The target is an AlpA family phage regulatory protein from Photobacterium.

Target sequence: MTDKTFDISRHISWKTDSKKLIRKSALAKSYNVCVRTIDNRIKSSKLPSPIRRNERVVGWMEDTLAEWFKNNKDL

Starting minibinder: HSIAEMRRYIFEEIKKRMREVLEEGYDEFDDFDDFFDYMITLIEYQIESPIARRLVLRELRRNRRRFKRFYRRVVRELAAQ

Predicted complex (target, then binder):
Amino acid sequence: MTDKTFDISRHISWKTDSKKLIRKSALAKSYNVCVRTIDNRIKSSKLPSPIRRNERVVGWMEDTLAEWFKNNKDL
Amino acid sequence: HSIAEMRRYIFEEIKKRMREVLEEGYDEFDDFDDFFDYMITLIEYQIESPIARRLVLRELRRNRRRFKRFYRRVVRELAAQ
């Protein structure tokens, strides 16, 4: 019997199109560079700081990348 | 029971989302630990409802070993294509 006060199915909505999480490898593919180049750009601040979890680079929100490139267009 | 039904629904929803992510690029993940961290972050960012987000994260963490087995099966299936 379903819960009359709370229906989880009405609350799970994935914002897959508006909240895209971009992996380091996916970014490398889109710019036709190797992952090592992406790592070097992170270290030299030529990319915004990535999201990290347990010492692992998870990636970036697409909006974070877009905003950063807009503000750092010359360098 | 209502709680058990809710948890089962969440478990199936997580599996559906995991398969979608892996279908987009299973080879982008070094291992399950990498994939699992990605899924935690994805849930935090893509589920807007704070209540749903909390419940989904709880079920994800609670069932880590079951999700690891599911991950391995899906990756094997995709690699065989």

Nothing here is measured: every structure and every effect on binding is a computed prediction.

Problem: What do H1Q and I47L do to the starting binder? Both sit in loops, where H1 has no steady target contact and I47 rests against target W14.

Solution: The modelled interaction gets stronger, and this mutant becomes the parent. L47 keeps target W14 and also reaches I12 and S13, while Q1 stays unengaged. Leucine's shape probably suits this patch, though the substitutions are not tested separately.

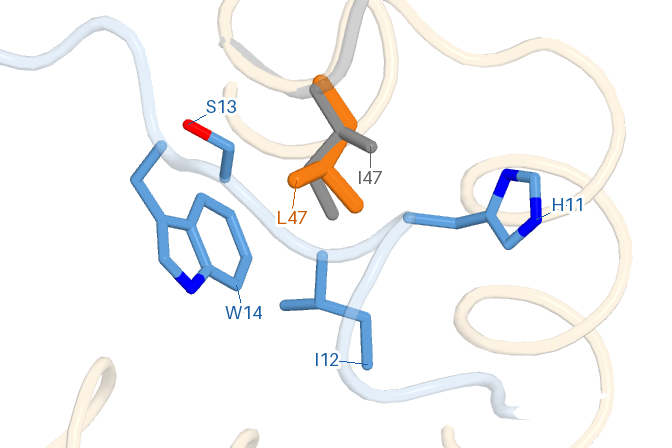
Binder I47L, with the old side chain gray and the new one orange, beside target H11, I12, S13 and W14 in blue. These views use one predicted model apiece and draw its polar contacts as dashes; only those that persist from model to model count as bonds in the text.

Problem: How does the parent respond to D27Y and L42Q? Loop residue D27 has no lasting target contact, and L42 in helix 2 lies against target L21.

Solution: Predicted affinity is much lower. Y27 finds no partner, Q42 only grazes target W14 and L21, and binder Q46 loses its packing against target K15 and T16. A polar amide at a hydrophobic contact is the likely cause.

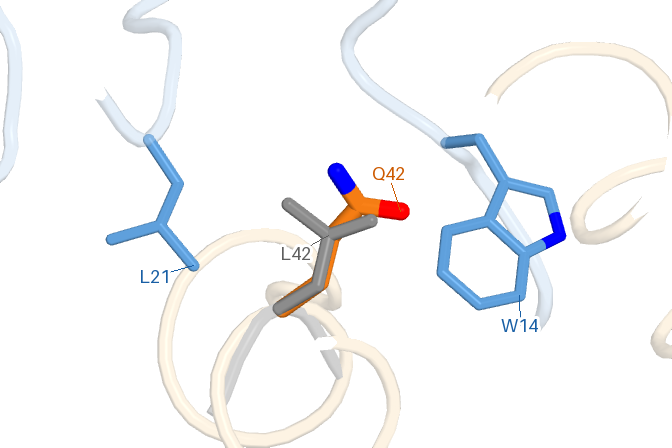
Binder L42Q with target W14 and L21.

Problem: What if both leucines become aromatic, through L42Y and L47F? L42 touches target L21, and L47 spans target I12, S13 and W14.

Solution: This pair is predicted to weaken binding greatly. Y42 adds target W14, but F47 gives up target S13, and binder Q46 loses its backbone-to-backbone hydrogen bond with target K15. The larger rings may crowd this region.

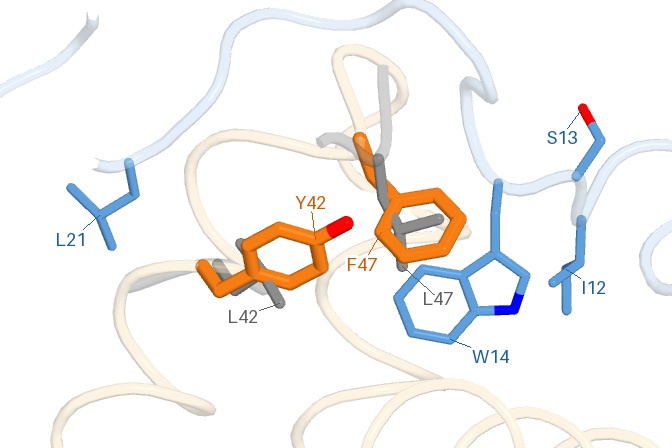
Binder L47F and L42Y with target I12, S13, W14 and L21.

Problem: What follows from Y38F with L47E? Y38 in helix 2 touches target L21 and R23 and hydrogen-bonds to the L21 backbone, while L47 covers target I12 through W14.

Solution: The modelled interaction gets weaker. F38 still packs but lacks the hydroxyl for that bond. E47 hydrogen-bonds to target S13 and leaves I12 and W14. Either the missing hydroxyl or the lost hydrophobic cover could be responsible.

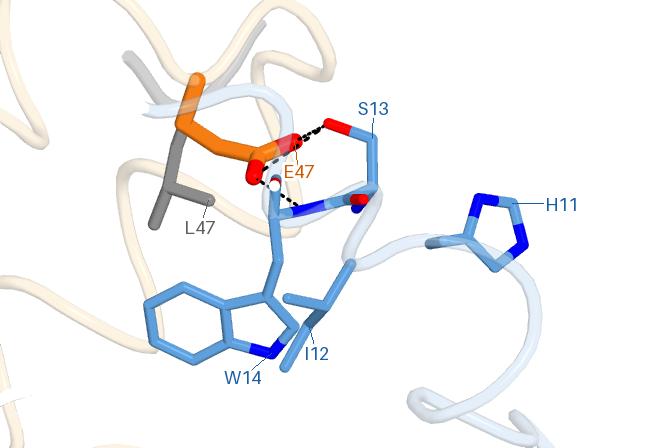
Binder L47E with target H11, I12, S13 and W14.

Problem: Binder I43 in helix 2 meets target W14, and binder I51 in helix 3 meets target F6 and H11. How do I43H and I51M fare?

Solution: Predicted affinity is lower. H43 stays on target W14, M51 keeps only target F6, and binder Q46 shifts its packing from target K15, T16 and K19 to W14. A polar ring near Q46 may unsettle it, although the methionine could also contribute.

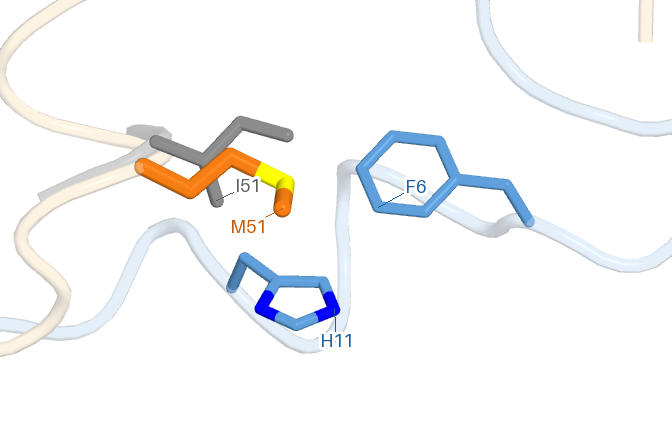
Binder I51M with target F6 and H11.

Problem: What happens with F29D and Q46E? Loop residue F29 leans on target R23. Q46, ending helix 2, lies against target K15, T16 and K19, pairs backbones with K15 and hydrogen-bonds to the K19 backbone.

Solution: The substitutions are predicted to weaken binding. D29 has no steady contact, E46 merely brushes the target, and binder D34 loses its salt bridge to target R23. Glutamate's side chain cannot donate a hydrogen bond as glutamine's can, which plausibly matters, as may losing the aromatic ring.

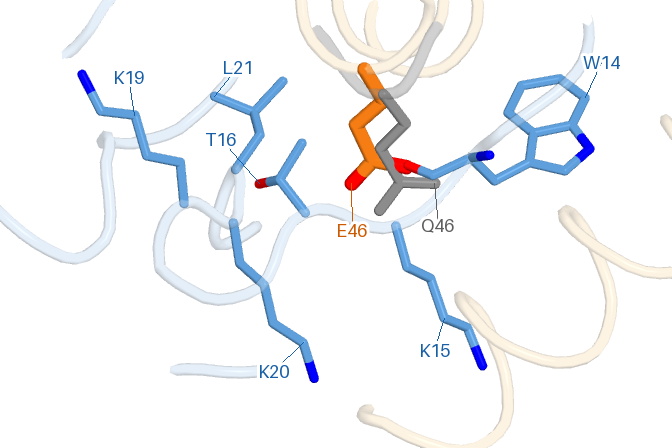
Binder Q46E with target W14, K15, T16, K19, K20 and L21.

Problem: M6 in binder helix 1 touches target F6 and I8, and Y45 in helix 2 touches target I51 and M61. Which way do M6Q and Y45N move the prediction?

Solution: Predicted affinity is higher, and both substitutions pass into the parent. Q6 retains methionine's partners, while N45 touches only target M61. Binder D37 and T41 lose hydrogen bonds, though D37 gains packing against target R56. These contacts do not explain the improvement.

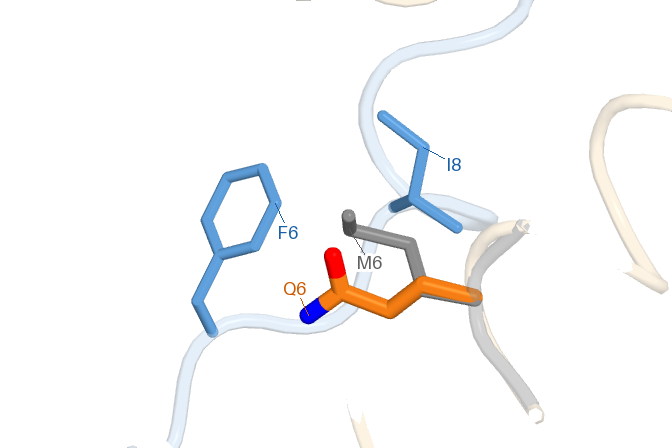
Binder M6Q with target F6 and I8.

Problem: What about E28L with Q46T? Loop residue E28 hydrogen-bonds through its backbone to target R23, and Q46 engages target K15, T16 and K19.

Solution: The modelled interaction gets much weaker. L28 keeps the backbone bond and adds target S25, whereas T46 trades all of glutamine's contacts for target M61. The short, branched threonine is therefore the likelier cause.

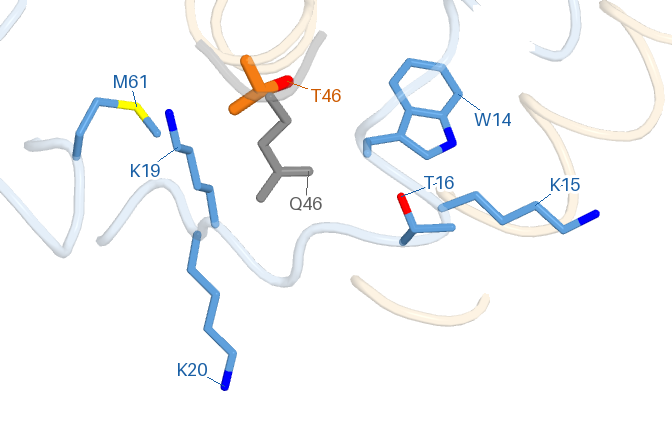
Binder Q46T with target W14, K15, T16, K19, K20 and M61.

Problem: How do the charge changes E28R and N45D play out? In the parent, the E28 backbone bonds to target R23, and N45 touches target M61.

Solution: Predicted affinity is far lower. The binder cannot be placed reliably on the target, so there are no contacts to interpret. Repulsion between R28 and target R23, or an acid beside hydrophobic target M61, are only possibilities.

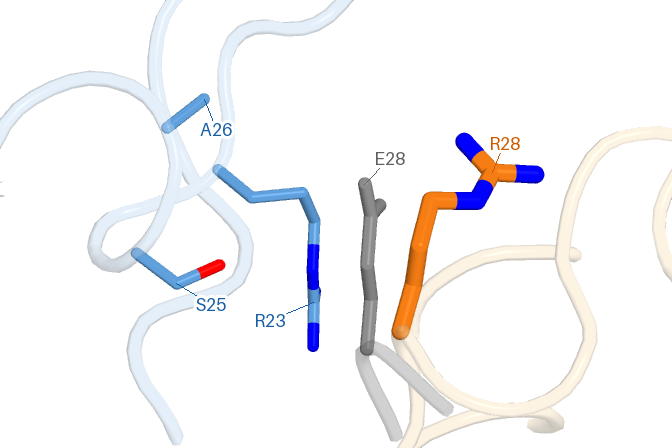
Binder E28R with target R23, S25 and A26.

Problem: D34 in binder helix 2 forms salt bridges with target R23 and R56, and loop residue E48 lies along target K15. What do D34N and E48R do?

Solution: They are predicted to weaken binding sharply. N34 still touches target R56 but forms no salt bridges, and binder D37 loses its own bridge to R56. R48 stays on target K15 and pairs backbones with target S13. Removing negative charge opposite a positive surface probably outweighs the new contacts.

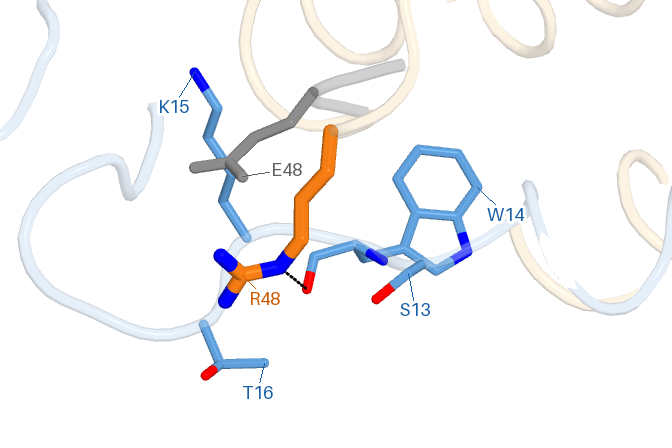
Binder E48R with target S13, W14, K15 and T16.

Problem: What is the effect of T41V and I43A in helix 2? T41 sits among target L21, I51 and V58, and I43 touches target W14.

Solution: The modelled interaction gets stronger, making this mutant the parent. V41 keeps those neighbours and adds target R53, while A43 still reaches target W14. Binder D37 gains a salt bridge to target R53 as binder E44 loses one. Replacing threonine's hydroxyl with a methyl likely suits the hydrophobic patch, though alanine may share the credit.

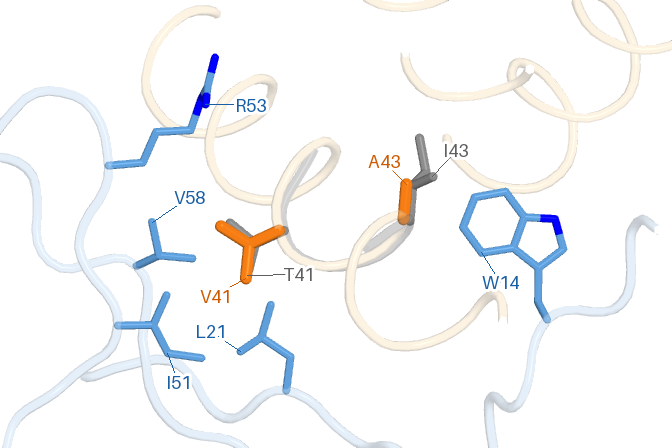
Binder T41V and I43A with target W14, L21, I51, R53 and V58.

Problem: How does this parent take D34A with E48R? D34 still bridges target R23 and R56, and E48 still touches target K15.

Solution: The mutant has lower predicted affinity. A34 touches target R56 without the salt bridges, and R48 brings a like charge close to target K15. Binder E28 gains a bridge to target R23, which may partly offset the poorer charge match.

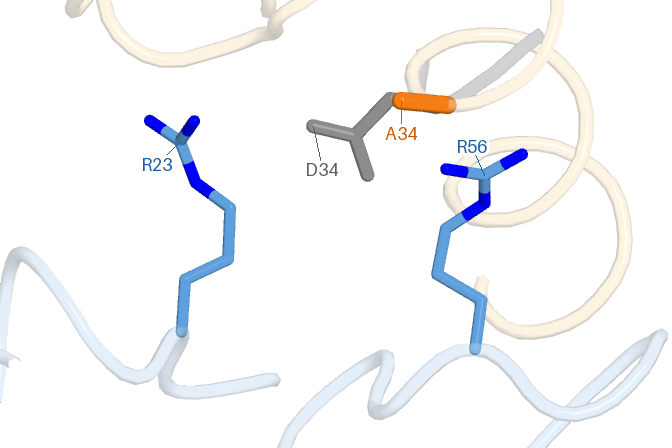
Binder D34A with target R23 and R56.

Problem: R17 in binder helix 1 rests on target W14, while L55 in helix 3 only skims target F6 and I8. What comes of R17N and L55T?

Solution: The modelled interaction gets far weaker. N17 still touches target W14, T55 touches target I8, and nothing shifts elsewhere, so the contacts leave the drop unexplained. Both new residues favor helices less, which might destabilize the binder.

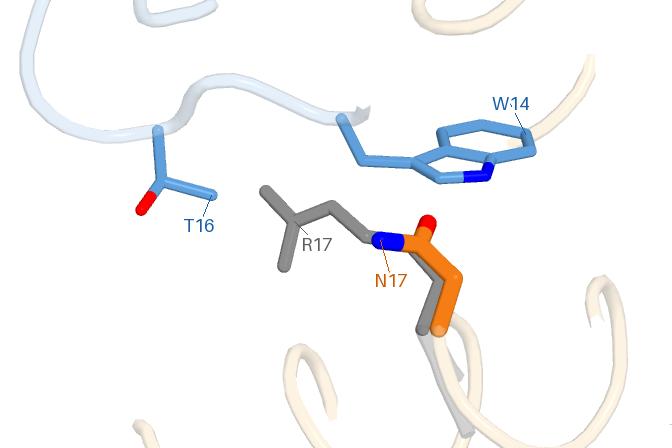
Binder R17N with target W14 and T16.

Problem: What if A43I restores isoleucine while Q46N shortens the amide side chain? A43 touches target W14, and Q46 lies against target K15, T16 and K19.

Solution: Binding is predicted to weaken greatly. I43 touches target W14, and N46 preserves the hydrogen bonds to target K15 and K19 but loses glutamine's packing. Length thus seems to matter at binder position 46, although the added bulk at 43 may also hurt.

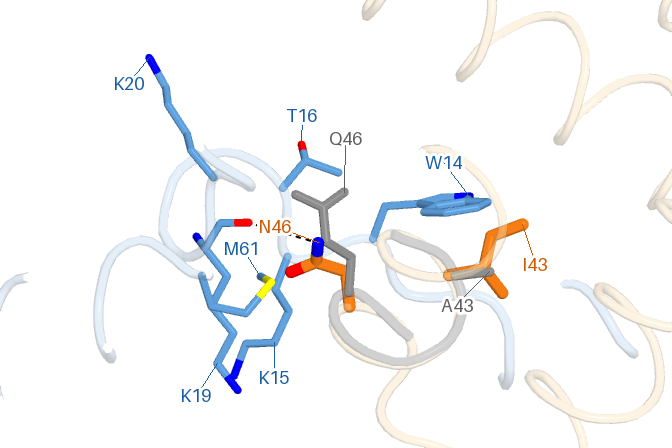
Binder Q46N and A43I with target W14, K15, T16, K19, K20 and M61.

Problem: Binder F29 leans on target R23, and binder D34 pairs with target R23 and R56. How do F29L and D34T compare?

Solution: Predicted affinity is lower than the parent's. L29 makes no steady contact, T34 just grazes target R56 and V57, and binder E28 loses its backbone bond to target R23. A looser hold on these arginines is the probable reason.

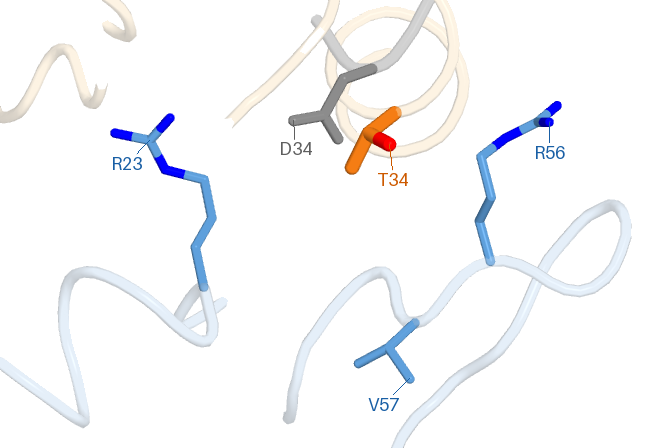
Binder D34T with target R23, R56 and V57.

Problem: What do the acidic substitutions I40D and Q46E bring? I40 in helix 2 touches target R53, and Q46 engages target K15, T16 and K19.

Solution: The modelled interaction gets much weaker. D40 forms a salt bridge with target R53, but binder D37 and D34 lose bridges to target R53 and R56, respectively. E46 keeps target K15 while losing T16 and K19. New charge pairs apparently cannot make up for these losses.

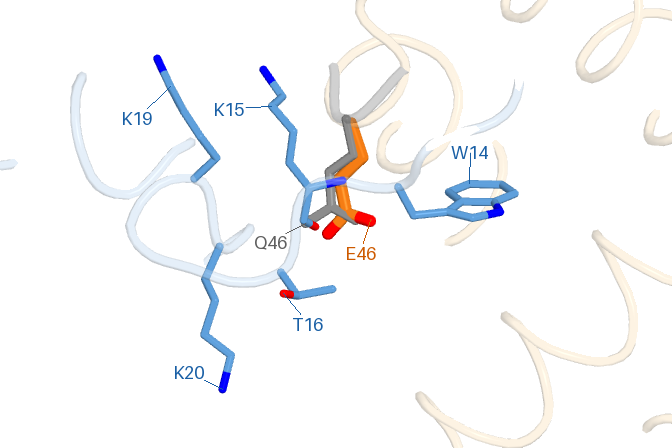
Binder Q46E with target W14, K15, T16, K19 and K20.

The best design carries H1Q, M6Q, T41V, I43A, Y45N and I47L, and its predicted affinity is much higher than that of the starting binder.

Final sequence: QSIAEQRRYIFEEIKKRMREVLEEGYDEFDDFDDFFDYMIVLAENQLESPIARRLVLRELRRNRRRFKRFYRRVVRELAAQ

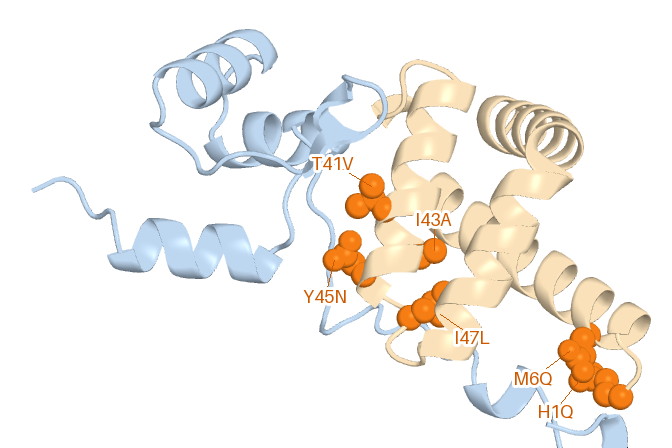
The final complex, with the target pale blue, the binder pale orange and side chains that differ from the start as orange spheres.

The predictions favor a binder whose helix 2 carries the interface, though the paired substitutions make each single-position preference an inference. At the hydrophobic patch of target L21, I51 and V58, they favor binder V41 and L42, alongside Y38 with its hydrogen-bonding hydroxyl. Beside target W14, they favor a small alanine at binder position 43 and leucine at 47. Binder Q46 appears to need both its length and its amide, since every mutant replacing it has lower predicted affinity.

Opposite target R23, R53 and R56, the favored design keeps the acids D34 and D37, with aromatic F29 against target R23. It accepts polar amides at binder positions 6 and 45, and retains its R17, I51 and L55. The predictions argue against removing the charge at binder position 34, placing arginine at 28 or 48, and putting polar or aromatic side chains at 42 and 47.